User: How does a nanobody grip a site where greasy aromatic rings sit beside histidines, acidic side chains and exposed loop backbone? The target is a bacterial bleomycin resistance protein.

Target sequence: MKKVTQHVIPAVRVASYALSRPYYEKLGFRELWTHQFEPGHPVFAAIARGDMQIFLTEHVGDCAFGALVHFYVDDVDAVHAEFVRQGLHVTEPPGNDLGPSVRNMLMVDPDGNRLSFITVTEL

Starting nanobody: QLQLVESGGGLVQAGGSLRLSCTASGSTYREGWFRQGPGKEREFVAYISWNSISIYYADSVKGRFTISRDNAKNTLYLQMNSLKSEDTAVYYCAATSFYNLTKMVWGKGTRVTVSS

The predicted pose of the binder on its target:
């Protein structure tokens, strides 16, 4: 089984890290670190679920709301079950609309960012 | 390693103007100015993002100070107008780099003295 090594870390825009953090914790992300230029200034955070790292940023100049980020996972049906147990709203449950080898689930965060969890079986 | 060098400090009369410069040895990600007055703790003055879209000022300098960048020169500026005696301080530029987003690198400072 080949692991995908992440060489790119996307930034996702959030209005409030304090409000987004518990949502992403329920998605299985952990805070790695945060940075503020000064206390009370916009937060820049690194979070990860396993080896999948993203940035969450309150900085208006970094990026816009409404990102789409794909997370490739071994078993999206298991991730879906986990999210349901956490009480999360699942916008689009796992489906095969893209073909029998691709299952995807769509989550929408509190700021309208789209988080797609995808399992790709061998071609 | 990122290095920051401030210049442009000096003695100025109240109501006057100065322009501070901070030259970086490499690209910066988040940067700004701080100052430390006599007997006081270092305080935030101004912030600018790498693309100049996100800008913040301390309340005490709003409307009087302007932060800006010249990307071609790797230089950060602080235009200080309508200077007051309480602006007397050592001014520091500070920045993070694209290689270490959490580590603030500091210059050695440039002294500004505002005489009444």
């Amino acid at each position: 089984m080949k692991k995908v090594t992440q060489h790119v870390i996307p930034a996702v825009r959030v209005a409030s890290y304090a409000l987004s953090r518990p949502y992403y914790e329920k998605l299985g992300f952990r805070e790695l670190w945060t940075h503020q230029f000064e206390p009370g200034h916009p937060v820049f955070a690194a979070i990860a679920r396993g080896d999948m790292q993203i940035f969450l940023t309150e900085h208006v100049g970094d990026c816009a709301f409404g990102a789409l980020v794909h997370f490739y996972v071994d078993d999206v049906d298991a991730v879906h079950a986990e999210f349901v147990r956490q009480g999360l709203h699942v916008t689009e449950p796992p489906g095969n609309d893209l073909g029998p080898s691709v299952r995807n689930m769509l989550m929408v965060d509190p700021d309208g960012n789209r988080l797609s969890f995808i399992t790709v079986t061998e071609l | 390693q990122l290095q920051l060098v401030e210049s442009g400090g000096g003695l100025v009369q109240a109501g006057g103007s100065l322009r501070l410069s901070c030259t970086a040895s490499g690209s910066t990600y988040r940067e700004g100015w701080f100052r430390q007055g006599p007997g006081k703790e270092r305080e935030f003055v101004a912030y600018i993002s790498w693309n100049s879209i996100s800008i913040y000022y301390a309340d005490s300098v709003k409307g009087r100070f302007t932060i800006s960048r010249d990307n071609a020169k790797n230089t950060l500026y602080l235009q200080m107008n309508s200077l007051k005696s309480e602006d007397t301080a050592v001014y520091y530029c500070a920045a993070t780099s694209f290689y270490n987003l959490t580590k603030m690198v500091w210059g050695k400072g440039t002294r500004v003295t505002v005489s009444s």

Advisor: It has to cover the rings while finding partners for any polar groups it buries. Here the target presents W33, H35 and F44 on strands, and F37 and the stretch from H59 to D62 on loops. Numbering is sequential along each chain, with no antibody scheme. All structures and outcomes here come from computer prediction, without measurement, and real binding may differ.

User: Call the best design so far the template, with each step editing that binder. Its E31 only grazes target F37. Would E31K be a step backward?

Advisor: Yes, predicted binding worsens. The variant cannot be placed reliably on the target, so no contacts explain the cost of reversing this charge.

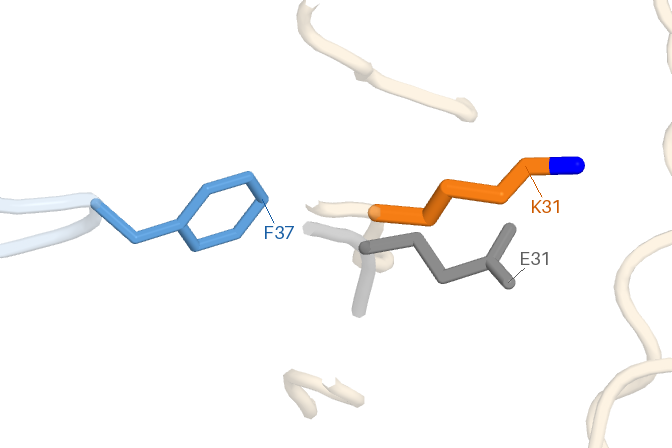
Binder edit E31K near target F37, with the old side chain gray, the new one orange and target residues blue. These views use one predicted model apiece and draw its polar contacts as dashes; a bond that most other predictions lack is treated as absent in the text.

User: Binder L101 rests against target W33 and F55. Is L101G predicted to bind more tightly than the template?

Advisor: No, modelled binding is weaker, and no dependable arrangement emerges. Glycine probably leaves those rings without their hydrophobic partner.

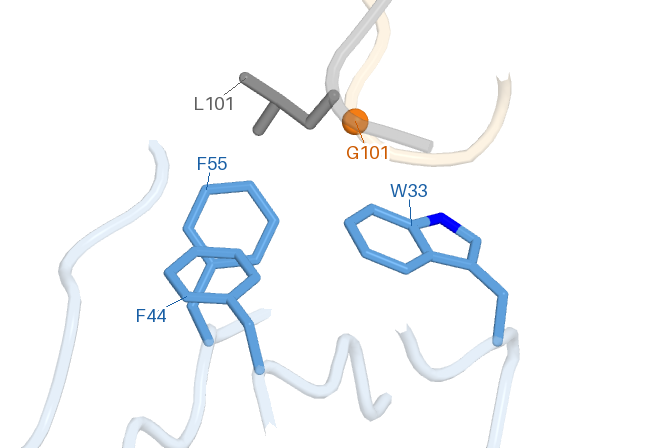
Binder edit L101G with target W33, F44 and F55.

User: Binder T102 lies against target W33 and H35. What does T102P do to predicted affinity?

Advisor: It raises it in the prediction, so T102P enters the template. Proline keeps the contact with target W33. Binder T96 and L101 now meet target H35, L101 leaves target F55, and binder Y56 reaches target H41. Proline restricts the backbone, which may hold this loop in a suitable shape.

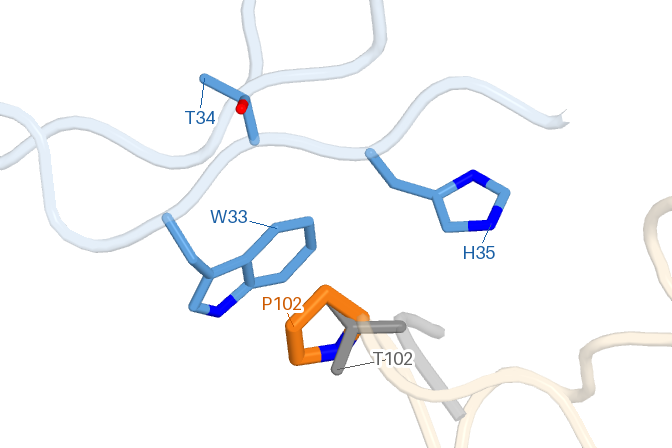
Binder edit T102P with target W33, T34 and H35.

User: Binder G32 and A94 both brush target F37. Would G32A/A94D be a step backward?

Advisor: Yes, computed binding worsens. Binder A32 and R30 gain contact with target F37, but binder L101 loses target H35. Aspartate may be costly in a sheltered spot near a ring, though either edit could be responsible.

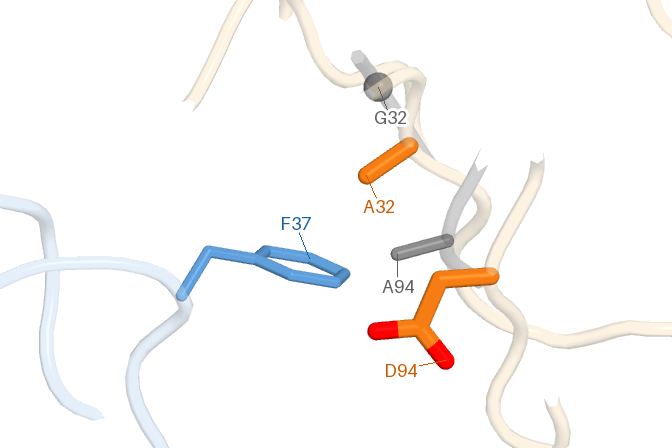
Binder edits G32A/A94D with target F37.

User: Binder Y29 hydrogen-bonds to target D62, which binder W50 just reaches. Is Y29N/W50G expected to bind more tightly?

Advisor: No, predicted binding is essentially unchanged, and the template stays. Neither new residue holds a consistent contact, while binder F98 settles against target F44. That may compensate, or the two rings may contribute little in this template.

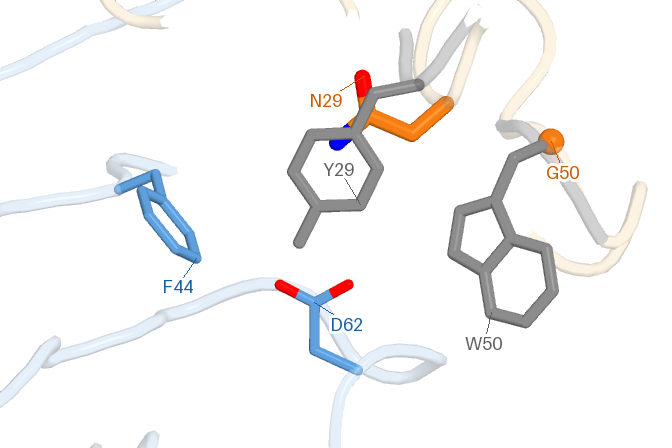
Binder edits Y29N/W50G with target F44 and D62.

User: Binder P102 sits on target W33. What does P102G do to affinity?

Advisor: It reduces predicted affinity. Glycine only skims target W33, T34 and H35. Despite some gains elsewhere, binder Y56 loses target H41 and binder L101 loses target H35. Both contacts arrive with proline, which supports the idea that it organizes the loop.

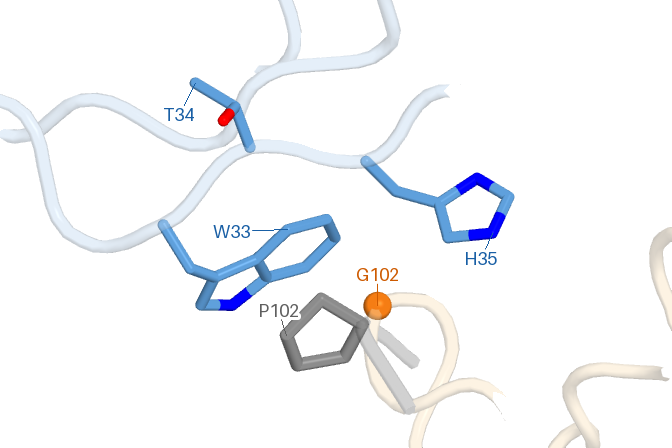
Binder edit P102G with target W33, T34 and H35.

User: Suppose that edit is paired with one at binder E31, on the fringe of target F37. Would E31S/P102G be a step backward?

Advisor: No, the prediction is more like standing still, so neither edit is kept. Both new residues touch the target lightly, while binder R30 gains target H35 and binder W50 leans on target D62. Since P102G alone is worse, serine appears to offset it, perhaps indirectly.

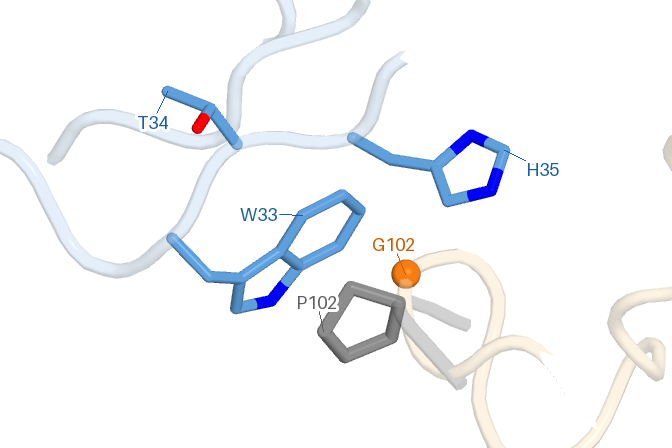
The P102G edit of binder variant E31S/P102G, with target W33, T34 and H35.

User: Binder T96 contacts target H35, and binder E31 still grazes target F37. Is E31I/T96R predicted to bind more tightly?

Advisor: No, computed binding is far weaker, with no trustworthy placement of the binder. A long, charged arginine may not fit beside target H35, but its effect cannot be separated from the isoleucine's.

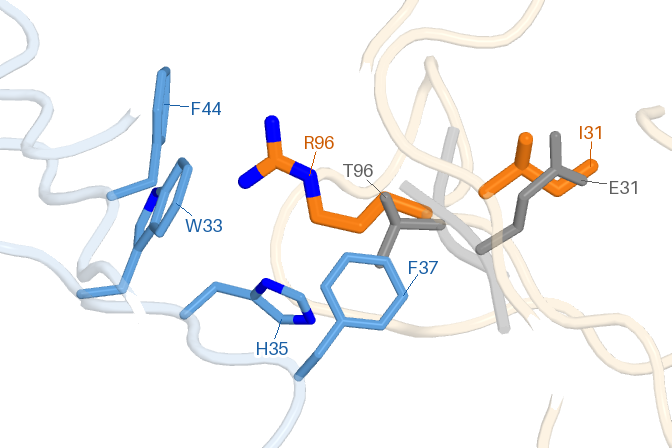
Binder edits E31I/T96R with target W33, H35, F37 and F44.

User: Binder I53 lies on target G61, and binder L101 on target W33 and H35. What does I53L/L101N do to affinity?

Advisor: It lowers modelled affinity. Leucine retains target G61, whereas asparagine hardly reaches target W33. As with L101G, lost hydrophobic cover is a plausible cause, although I53L may contribute.

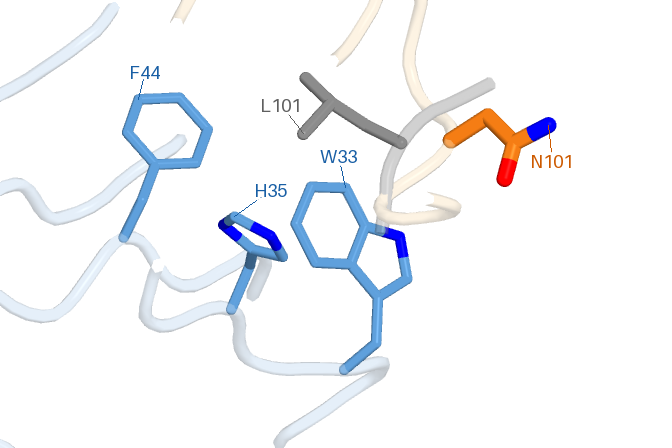
The L101N edit of binder variant I53L/L101N, with target W33, H35 and F44.

User: Binder Y29 bonds to target D62, and binder T96 rests on target H35. Would Y29N/T96E set the binder back?

Advisor: Yes, predicted binding worsens. Glutamate hydrogen-bonds to target H35 and contacts target F37, but the binder's own F44 loses that ring, and asparagine only brushes target D62. The new bond may not repay the cost of taking a carboxylate out of water, though the edits are not isolated.

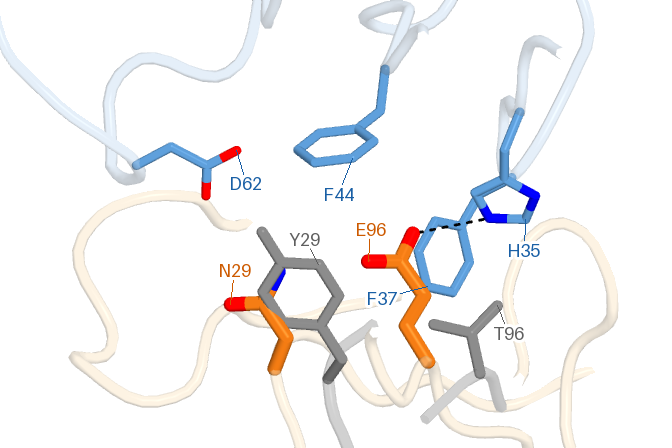
Binder edits Y29N/T96E with target H35, F37, F44 and D62.

User: Binder S54 lightly touches target V60 and G61, while binder L101 covers target W33 and H35. Is S54D/L101I expected to bind more tightly?

Advisor: Yes, it is predicted to bind more tightly, and both edits join the template. Aspartate lies against target H59 and hydrogen-bonds to the backbone of target V60 and G61, despite the nearby negative charge of target D62. Isoleucine contacts target W33 and F44. Binder Y47 and W50 also gain hydrogen bonds to target H59 and D62, respectively. Backbone NH groups suit a carboxylate and aromatic rings suit a branched hydrocarbon, so either edit or both could supply the gain.

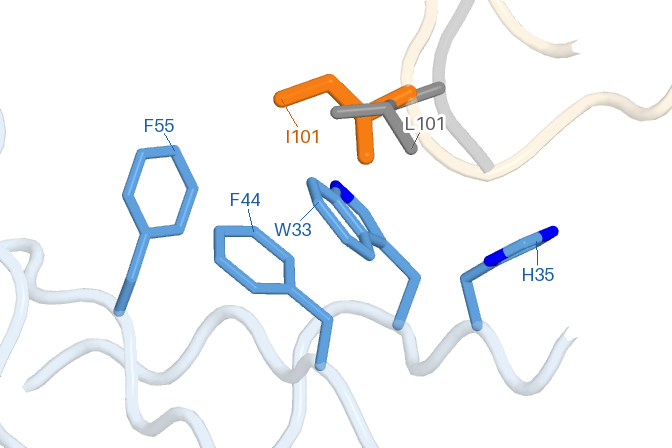
The L101I edit of binder variant S54D/L101I, with target W33, H35, F44 and F55.

User: Binder Y99 has no lasting contact with the target. What does Y99F do to affinity?

Advisor: It leaves predicted affinity about where it is, and the template keeps tyrosine. Phenylalanine merely grazes target V4, suggesting that the hydroxyl matters little here.

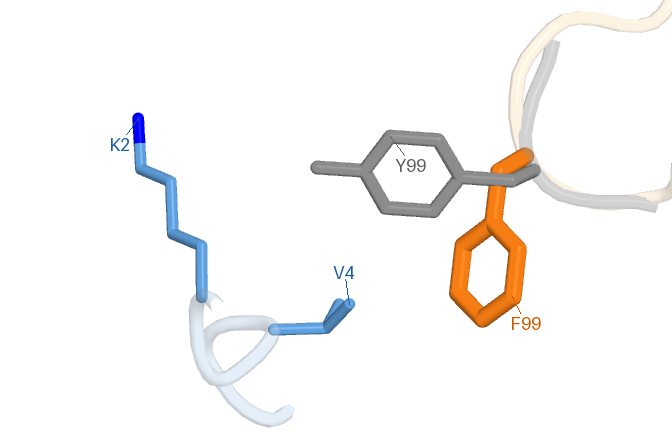
Binder edit Y99F with target K2 and V4.

User: In this template, binder Y29 leans on target F44, and binder I53 on target G61. Would Y29T/I53L be a step backward?

Advisor: Yes, modelled binding worsens. Leucine again keeps target G61, but threonine makes no stable contact, and binder W50 loses its bond to target D62. Losing the tyrosine ring may matter. However, Y29N/W50G is tolerated in an earlier template and both variants carrying I53L fare worse, so leucine is also suspect.

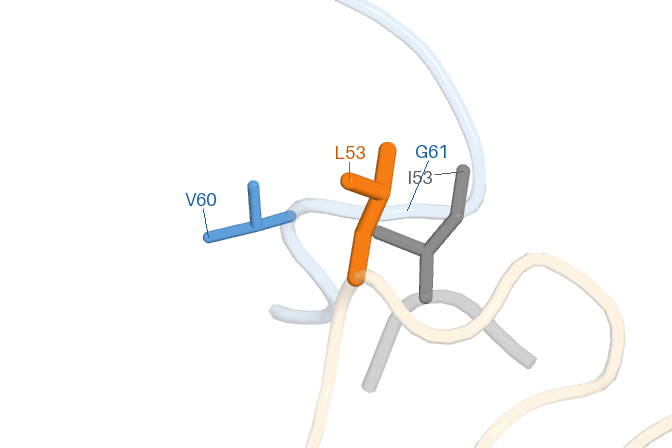
The I53L edit of binder variant Y29T/I53L, with target V60 and G61.

User: Binder G32 scarcely meets target F37, and binder T96 sits against target H35. Is G32I/T96L predicted to bind more tightly?

Advisor: No, computed binding is far weaker. Both new side chains press on target F37, but binder F34 loses that ring, binder Y47 loses target H41, and binder R30 loses target H35. The added bulk probably crowds the space that receives the ring and displaces established contacts.

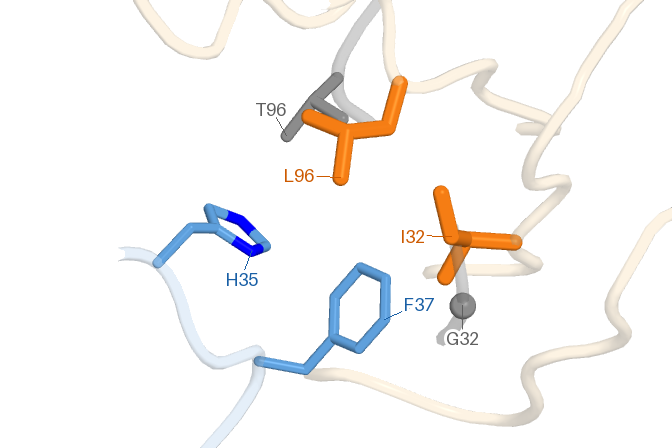
Binder edits G32I/T96L with target H35 and F37.

User: Binder R30 contacts target H35, hydrogen-bonds to target H59 and forms a salt bridge with target D62. What does R30Y do to affinity?

Advisor: It reduces predicted affinity. Tyrosine contacts target F37, F44 and H59 and hydrogen-bonds to target H59 and D62. Yet binder Y29 loses target F44, and binder W50 loses its bond to target D62. The rigid ring may win its contacts at its neighbors' expense.

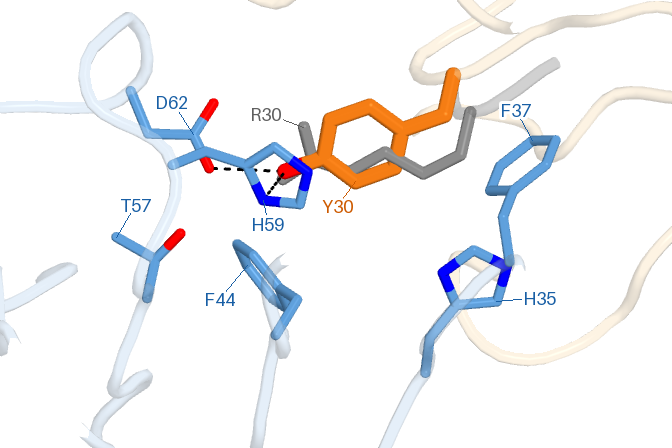
Binder edit R30Y with target H35, F37, F44, H59 and D62.

User: Binder E31 and G32 each make only glancing contact with target F37. Would E31P/G32N be a step backward?

Advisor: Yes, predicted binding worsens greatly. Proline holds no regular contact, while asparagine meets target F37 and binder F34 loses it. The losses elsewhere match those of G32I/T96L, which suggests crowding at position 32, though proline could also distort the backbone.

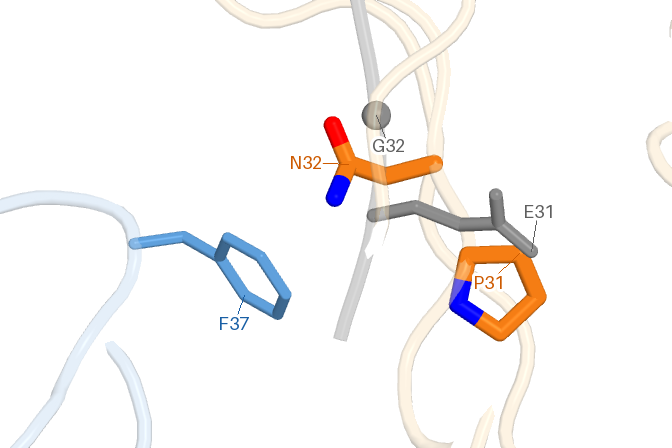
Binder edits E31P/G32N with target F37.

User: Return to binder R30, with its contacts to target H35 and H59 and its salt bridge to target D62. Is R30L expected to bind more tightly?

Advisor: Yes, modelled binding is tighter, and R30L joins the template. Leucine nestles against target F37 and H59, while binder Y29 takes over hydrogen bonding to target H59 and D62. The salt bridge is therefore dispensable in these predictions. Binder W50 loses its bond here too, so that loss alone cannot explain R30Y. A compact hydrophobic side chain may cover the ring while leaving binder Y29 room that tyrosine denies it.

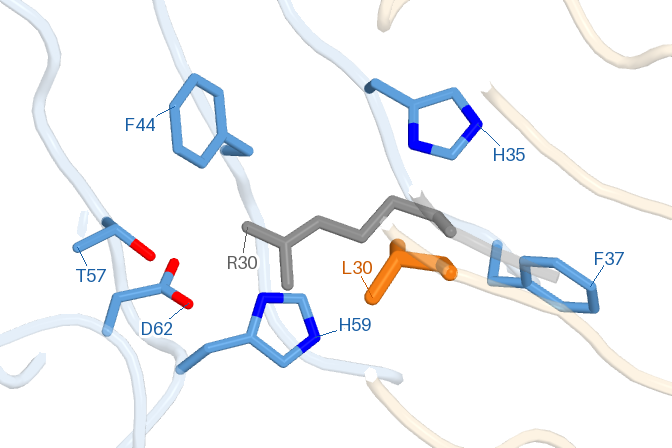
Binder edit R30L with target H35, F37, F44, H59 and D62.

User: Binder A94 sits at the edge of target F37. What does A94P do to affinity?

Advisor: It sharply reduces predicted affinity. Proline still only brushes the ring, but binder E31 moves against target H35 and F37, and binder Y29 loses target F44 and its bonds to target H59 and D62. Proline lacks a backbone NH, so it may disrupt a framework strand and shift the binding face.

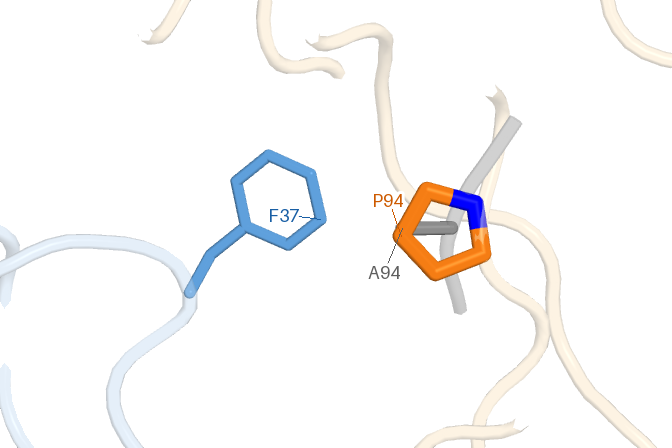
Binder edit A94P near target F37, with the old binder laid onto the new pose.

User: Which design comes out best overall?

Advisor: The one carrying R30L/S54D/L101I/T102P. It is predicted to bind far better than the start, with moderate confidence in the modelled interface.

Its sequence: QLQLVESGGGLVQAGGSLRLSCTASGSTYLEGWFRQGPGKEREFVAYISWNSIDIYYADSVKGRFTISRDNAKNTLYLQMNSLKSEDTAVYYCAATSFYNIPKMVWGKGTRVTVSS

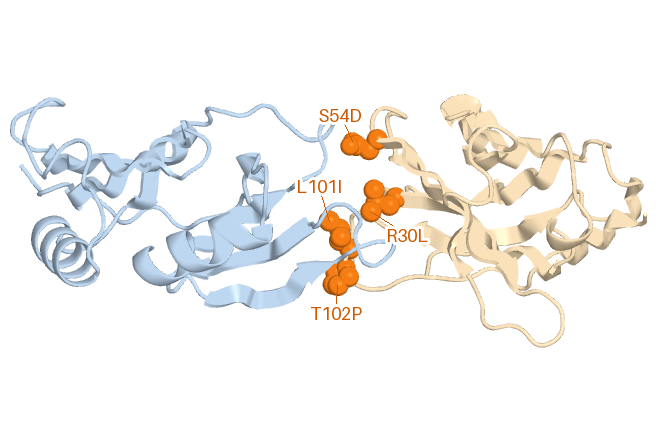
The whole final complex, with the target pale blue, the binder pale orange and side chains that differ from the start as orange spheres.

User: What does this target want from a binder?

Advisor: The predictions favor a hydrophobic cradle for target F37, built from binder L30, F34, F44, Y47 and M104. Along the target's strands, they favor a branched hydrocarbon at binder position 101 covering target W33, H35 and F44, with proline at 102 against target W33 and a modest threonine at 96 against target H35.

The target loop from H59 to D62 favors hydrogen-bonding partners, supplied by binder Y29, Y47, N51 and D54, with I53 resting alongside. Binder Y56 adds cover for target H41 and P42. The evidence for D54 and I101 applies to them as a pair.

The predictions disfavor glycine or asparagine at binder position 101, tyrosine at 30, lysine at 31 and proline at 94. Paired edits also argue for keeping binder G32, A94 and T96 small and uncharged, since extra contact with target F37 seems unhelpful when it pushes aside the residues already holding that ring.